How can a small protein hold a surface rich in arginine and lysine? Such side chains are flexible and well hydrated, so a partner must repay the cost of ordering them and displacing their water. That was the problem posed by this site on glutathione S-transferase.

Target sequence: MNLPILYSFRRCPYAMRARMSIVRSGFQVEHREVILRDRPAHMMEISPKGTVPVLLLSDGTVIEESLEIMEHVLPWDLMQYEEEWVRRNDVEFKFHLDRYKYPNRYDDIDELEHRAAACKFIESLEREIPDGNLSDAIFPFVRQFANHNREWFDGQNWPNVHQWLAANLESEEFSECMSKHKQWVPDY

Starting 63-residue minibinder: SLTEKEKEIVELAAEYFAKYGNGKINKSLIKQFLKSDEAAYYFDENSPEQQDFYNLLLEIFLR

This is the structural model for those sequences.
């Protein structure tokens, strides 16, 4: 009877990839917007690690991994080469992205060396643009990379990446994915 | 004086600077905060508000 519950933070790239699949599939959820400073007690109870996204199904099943949420709402028969693309994105690219965006959070790093390292992944994407679920899994992270210094990013000779990223950002699905929600608070 | 939203953002900024500033607050750290997940609930990445809050934080923390 009750809708599944999605705990989400609007600009989290892991939550974005899950929300893209939810939008594309038409899967219905009760959206619960989270502020990182003020995580709901219910969210912490069902998923103690305290990360978003979290999907609570009507039957009580909790799905804590964004890729598992994607596979649940829009079945994805993930092939071996796609697993490697996701691993490169989630482990290697994300590592450099964080250090490029937030150098003050790390000791003795050069944010521009991390930008250069992140560019290796972008160059791979330029040669082989993802589609379907793989595209939804990756583009939220590339969006963050682009937005950190948009002028510099737009100046790079990556015509396929520019076209692919623009198409995703201009899509009706992305617009719905990025709909604003007030912070959810429980009724007492 | 400050709106409730402005007070909340100033408080979050102070916490961010204490955690990541290593005893220094500068323009780069303020920009980093305003683009951070901590700030993201209060305004869109490219909104004009981001510049207004940048100017506010400059006044409070650097002037």
């Amino acid at each position: 009877m009750n809708l599944p519950i999605l705990y989400s933070f609007r600009r989290c790239p892991y939550a974005m990839r899950a929300r893209m699949s939810i939008v594309r599939s038409g899967f219905q959820v009760e959206h619960r917007e989270v502020i990182l400073r003020d995580r709901p007690a219910h969210m912490m109870e069902i998923s103690p690690k305290g990360t978003v996204p979290v999907l609570l199904l009507s039957d009580g099943t909790v799905i804590e991994e964004s890729l598992e949420i994607m596979e649940h709402v829009l079945p994805w028969d993930l092939m071996q080469y796609e697993e490697e693309w996701v691993r490169r994105n989630d482990v290697e690219f994300k590592f450099h992205l964080d250090r490029y965006k937030y150098p003050n959070r790390y000791d003795d790093i050069d944010e521009l060396e991390h930008r250069a390292a992140a560019c290796k992944f972008i160059e791979s994407l330029e040669r082989e643009i993802p589609d379907g679920n793989l595209s939804d899994a990756i583009f939220p992270f590339v969006r963050q990379f682009a937005n950190h210094n948009r002028e510099w990013f737009d100046g790079q000779n990556w015509p396929n990446v520019h076209q692919w990223l623009a198409a995703n950002l201009e899509s009706e699905e992305f617009s719905e994915c990025m709909s604003k929600h007030k912070q959810w608070v429980p009724d007492y | 004086s400050l709106t409730e939203k402005e007070k909340e953002i100033v408080e979050l900024a102070a916490e961010y600077f204490a955690k990541y500033g290593n005893g220094k607050i500068n323009k780069s750290l303020i920009k980093q905060f305003l683009k951070s997940d901590e700030a993201a609930y209060y305004f869109d990445e490219n909104s004009p508000e981001q510049q207004d809050f940048y100017n506010l934080l400059l006044e409070i923390f650097l002037r």

Every structure and binding effect described here was a computational prediction, never a measurement. Each round made substitutions in the baseline, the best design up to that point.

## Round 1

In Q32->R/D44->E, binder Q32 had hydrogen-bonded to target N104 and rested against Y102, while binder D44 had formed salt bridges with target R10 and K180. The variant was predicted to lose much of its affinity. It found no reliable pose, perhaps because arginine brought positive charge to an already cationic surface.

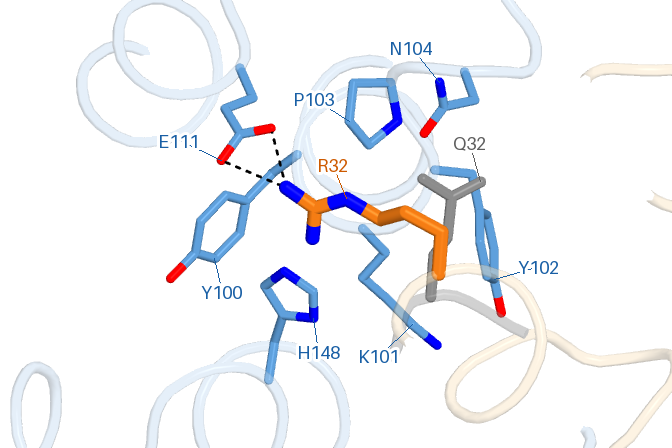
Q32->R near target Y102, N104 and H148, with the old side chain gray, the new one orange and target residues blue. These views use one predicted model apiece and draw its polar contacts as dashes; the description keeps to bonds found in a majority of the models.

## Round 2

Q32->Y/E45->D replaced the same glutamine and shortened binder E45, which had paired with target R11 and R143 and hydrogen-bonded to N147. Here predicted binding fell sharply. The placement became uncertain, and either the ring's bulk or the acid's shorter reach could have been responsible.

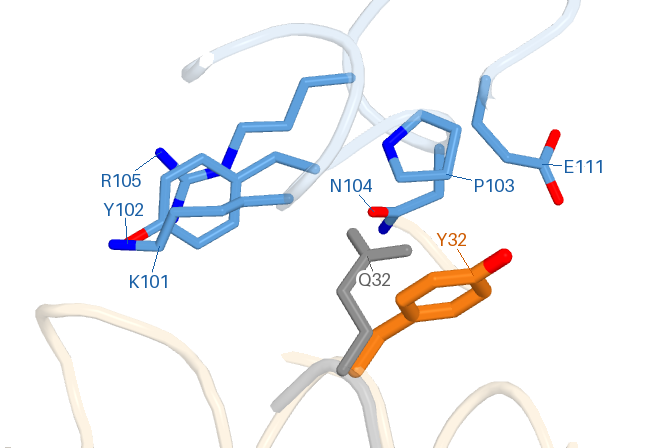
Q32->Y near target Y102, P103 and N104.

## Round 3

Y16->F/Y20->D changed two first-helix tyrosines: Y16 had hydrogen-bonded to target R105, and Y20 had lain against N104 and R105. The pair was computed to be strongly affinity-reducing. No dependable pose emerged, plausibly because a hydroxyl and a packing ring were removed together.

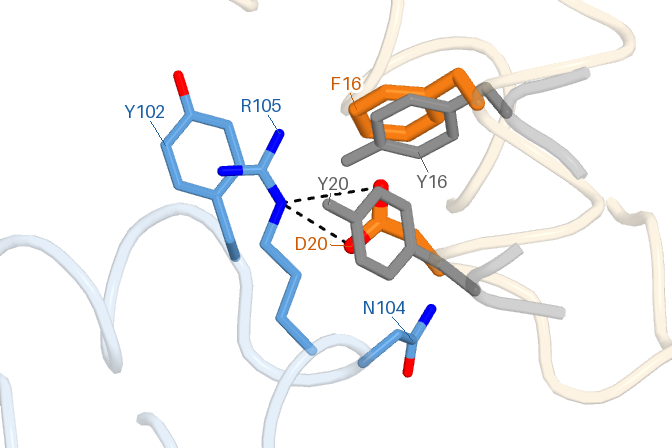
Y16->F/Y20->D beside target Y102, N104 and R105.

## Round 4

Q32->Y/E45->W put aromatics in place of the binder's links to target N104 and to R11 and R143. Grafting them onto the baseline greatly loosened its modelled grip. Docking was unresolved; rings can stack on arginine, but cannot supply a counter-charge.

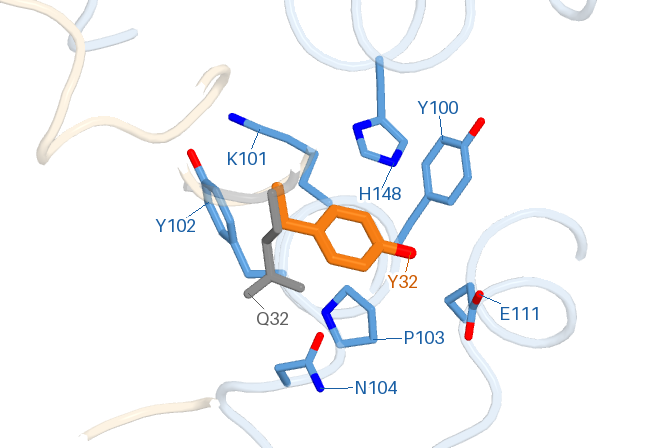
Q32->Y near target Y102, N104 and H148.

## Round 5

Y20->Q/Q32->T altered two binder residues that had both touched target N104. This variant was expected to bind far more weakly. It had no convincing placement, and the smaller side chains may have left N104 poorly covered.

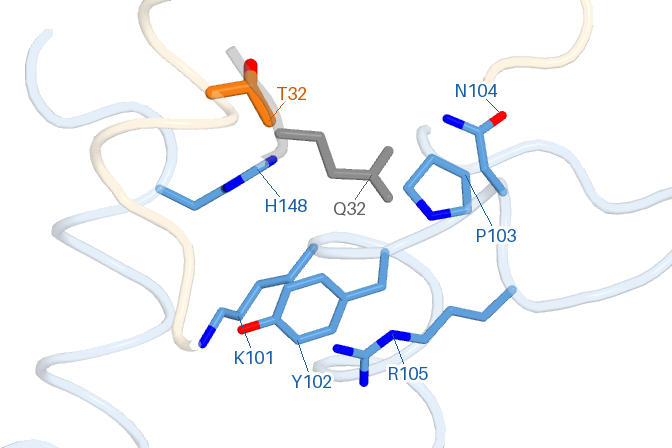
Q32->T near target Y102, N104 and R105.

## Round 6

Y16->W/Q32->S exchanged the binder's hydrogen-bond partners for target R105 and N104. Computed binding dropped steeply, and the complex was ill-defined. Both replacements could form hydrogen bonds, but probably not with the original geometry.

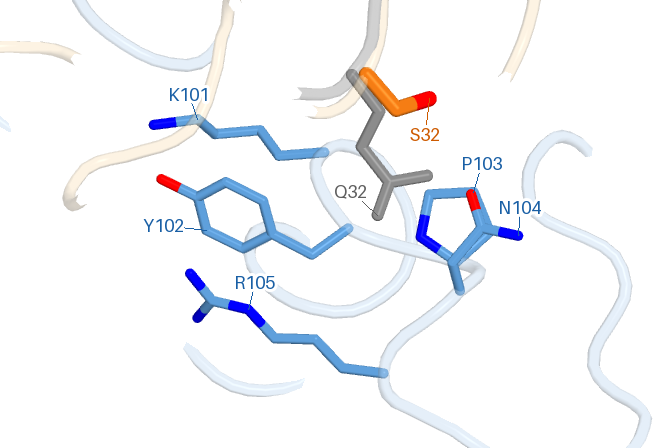
Q32->S near target Y102, P103 and N104.

## Round 7

A40->Q/E45->Y enlarged the binder alanine resting on target F9 and replaced the acid facing R11 and R143. The prediction was affinity-reducing, though less severely than in earlier rounds. No pose was trustworthy, with crowding and lost charge pairing both possible causes.

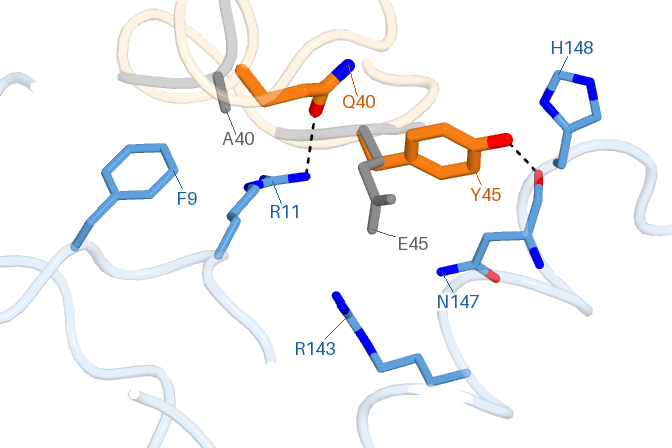
A40->Q/E45->Y among target F9, R11, R143 and N147.

## Round 8

In L12->G/L29->R, the binder's leucines had leaned on target R37 and N104, respectively. The substitutions weakened the predicted hold considerably and left the pose undetermined. Glycine may have destabilized the first helix, or arginine may have been repelled near target R105.

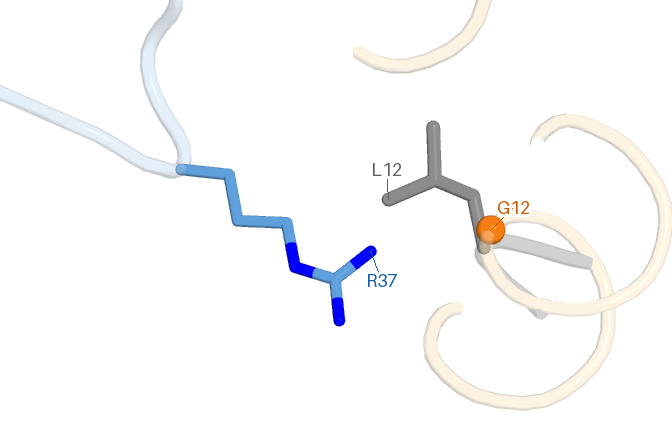
L12->G beside target R37, with the variant overlaid on the baseline's pose.

## Round 9

L12->F/Q32->R revisited the binder's contacts with target R37 and with Y102 and N104. A large loss of affinity was predicted, without a credible pose. Sharing Q32->R with round 1 cast suspicion on the arginine, although it was never tested alone.

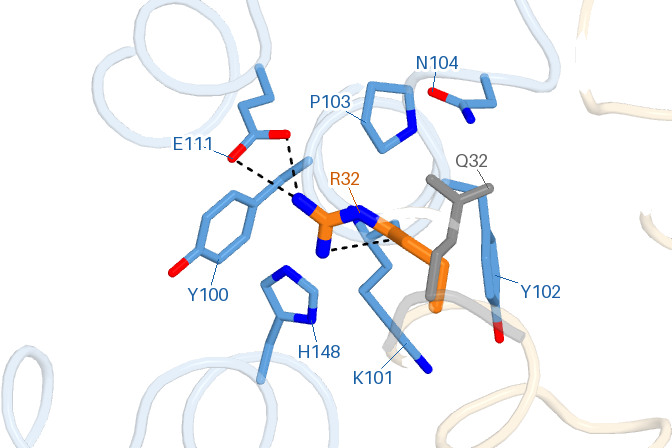
Q32->R near target K101, Y102 and N104.

## Round 10

A40->Y/E45->W installed rings where the binder had met target F9 and the R11/R143 pair. Here modelled binding declined plainly. The arrangement was again uncertain, and the result echoed round 7, which also added bulk and removed the acid.

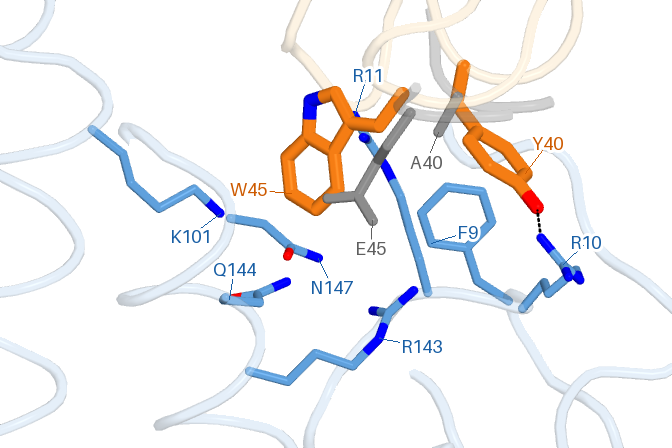
A40->Y/E45->W among target F9, R11, R143 and N147.

## Round 11

Y20->E/Y41->R replaced binder Y20, next to target N104 and R105, and binder Y41, which had touched target I35 and hydrogen-bonded to the Q183 backbone. The pair was computed to be heavily affinity-reducing. No firm pose remained, suggesting that charges were poor stand-ins for one or both rings.

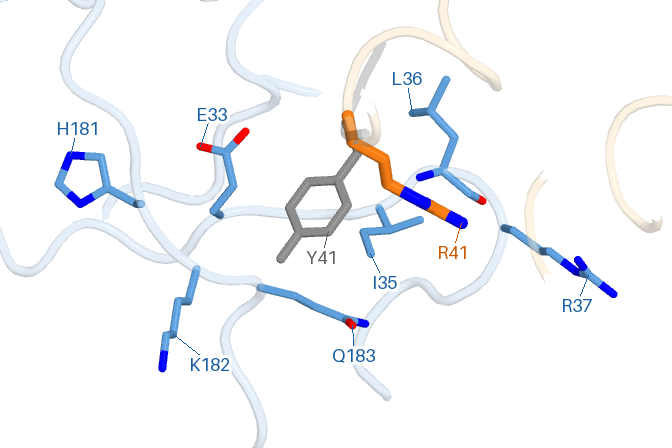
Y41->R near target I35, K182 and Q183, with the variant overlaid on the baseline's pose.

## Round 12

Y20->E/A40->W changed the binder's packing against target N104 and R105 and against F9. Adding these to the baseline badly loosened its predicted grip. The pose was unreliable, as with every replacement of binder Y20, though tryptophan's size offered another explanation.

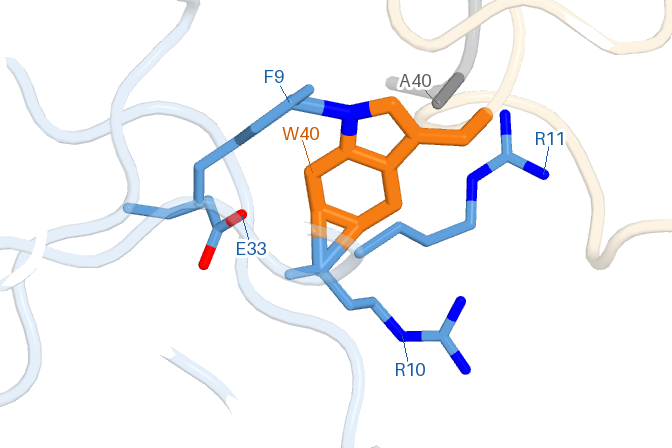
A40->W near target F9, R10 and R11.

## Round 13

In L12->I/F43->S, binder L12 had rested on target R37, while the loop residue F43 had only grazed target R11. The variant was predicted to gain substantial affinity and became the baseline.

Both new side chains made much the same contacts as before, so these did not explain the gain. Elsewhere, the backbones of binder L34 and S36 gained hydrogen bonds to target R11, and binder K35 gained one to H148. Binder Y20 stopped packing against target N104, and binder D44 and E45 lost their salt bridges to K180 and R11, respectively. Removing the bulky phenylalanine may have let the binder settle differently, but neither substitution was isolated.

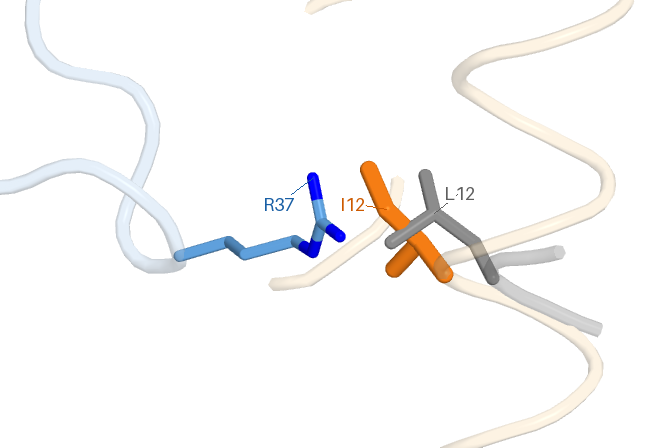
L12->I beside target R37.

## Round 14

Q32->E/K35->H changed the second helix, where binder Q32 had engaged target Y102, P103 and N104, and K35 had hydrogen-bonded to Y102 and H148. Here predicted binding rose clearly, and both substitutions were carried forward.

Binder E32 kept the hydrogen bonds to target N104, while H35 packed against H148 and still bonded to its side chain. Binder K31 picked up the H148 backbone. Binder E45 regained its salt bridge to target R11 but lost links to K101 and N147. Glutamate preserved glutamine's shape, unlike the earlier replacements, and the pair's more negative charge probably suited this surface.

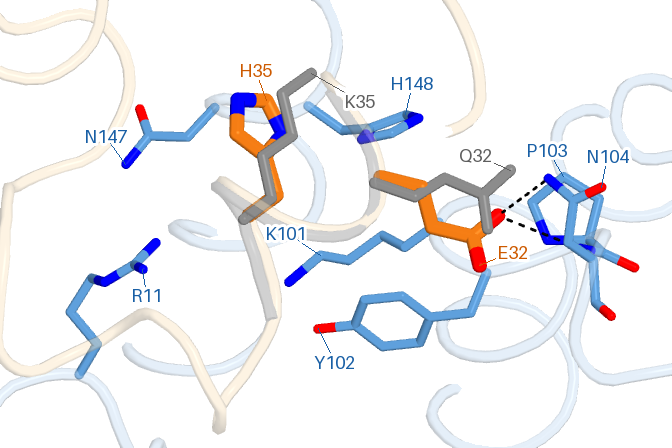
Q32->E/K35->H near target Y102, N104 and H148.

## Round 15

E11->I/I12->L altered two binder residues lying against target R37, with E11 also forming a salt bridge. The pair was computed to be roughly affinity-neutral and was not kept. I11 scarcely reached the arginine, but L12 still packed there and binder E15 added packing. Neighbours apparently compensated, and the result hinted that isoleucine at position 12 mattered little.

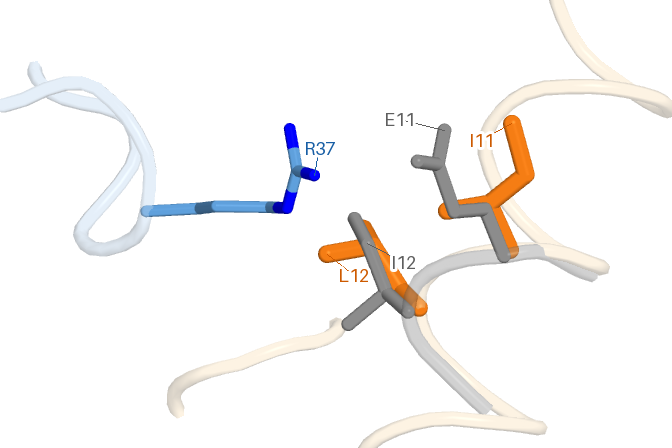
E11->I/I12->L beside target R37.

## Round 16

In L34->E/Y41->S, binder L34 had bonded to target R11 through its backbone, and Y41 had spanned target E33, I35, K182 and Q183. Grafting the pair onto the baseline greatly weakened its modelled hold.

Binder E34 made no lasting contact, and S41 touched only target I35. Both hydrogen bonds from binder K31 and H35 to target H148 also vanished. Serine probably could not fill the ring's place, though losing the leucine may also have disturbed the fold.

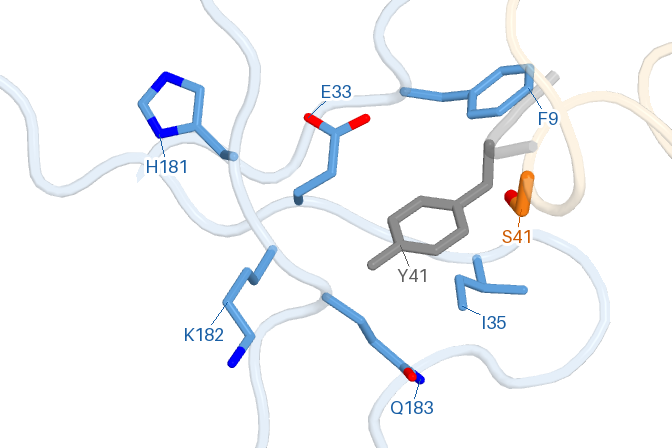
Y41->S near target E33, I35, K182 and Q183.

## Round 17

E15->Y/E45->D replaced the binder acids paired with target R37 and with R11 and R143. The variant was predicted to keep about the same affinity, so the baseline stood. Y15 packed against target R37, and D45 retained R11 but lost the salt bridge to R143. A shorter acid thus seemed tolerable, pointing to Q32->Y as the likelier problem in round 2, albeit on a different baseline.

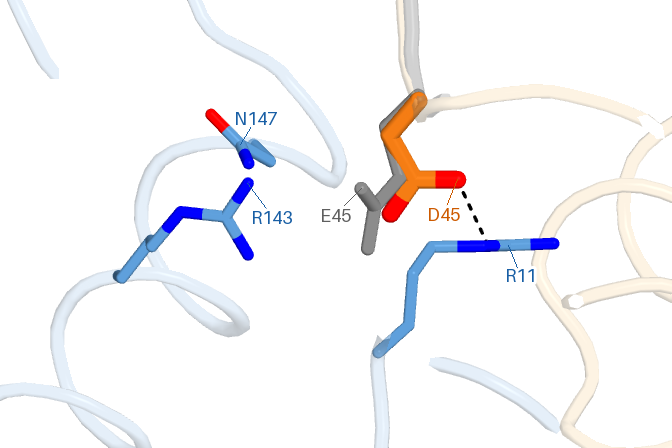
E45->D among target R11, R143 and N147.

## What the predictions favored

The best design came from round 14 and carried L12->I/Q32->E/K35->H/F43->S. It had a confidently modelled interface and far better predicted binding than the start.

Final sequence: SLTEKEKEIVEIAAEYFAKYGNGKINKSLIKEFLHSDEAAYYSDENSPEQQDFYNLLLEIFLR

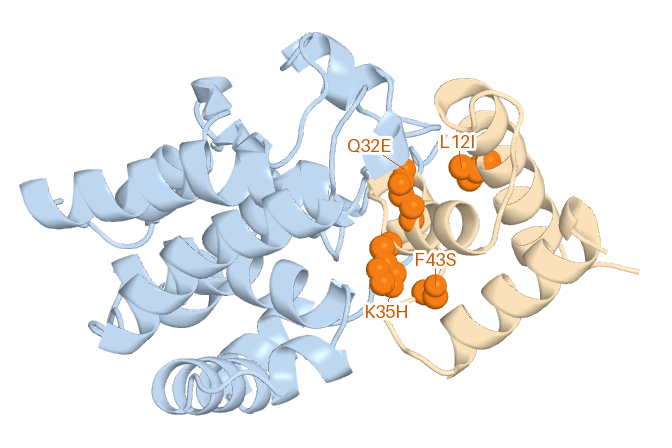
The final complex, with the target pale blue, the binder pale orange and side chains differing from the start as orange spheres.

Because substitutions came in pairs, preferences at single positions remained inferences. The predictions favored binder acids at 38, 44 and 45, facing target R105, R10 and R11/R143, with backbone hydrogen bonds also holding R11. They favored tyrosines at binder 16 and 20 beside target R105, and at 41 against I35 and Q183. Glutamate at binder 32 with histidine at 35 suited target N104 and H148, alongside leucines at binder 29 and 34 and small residues at 40 and 43.

The contacts around target R37 tolerated more variety, provided binder 12 stayed leucine or isoleucine. The changes to avoid were added arginines, stripping the tyrosine rings, bulk at binder 40, aromatics at 45, and side chains at 32 that departed from glutamine's shape.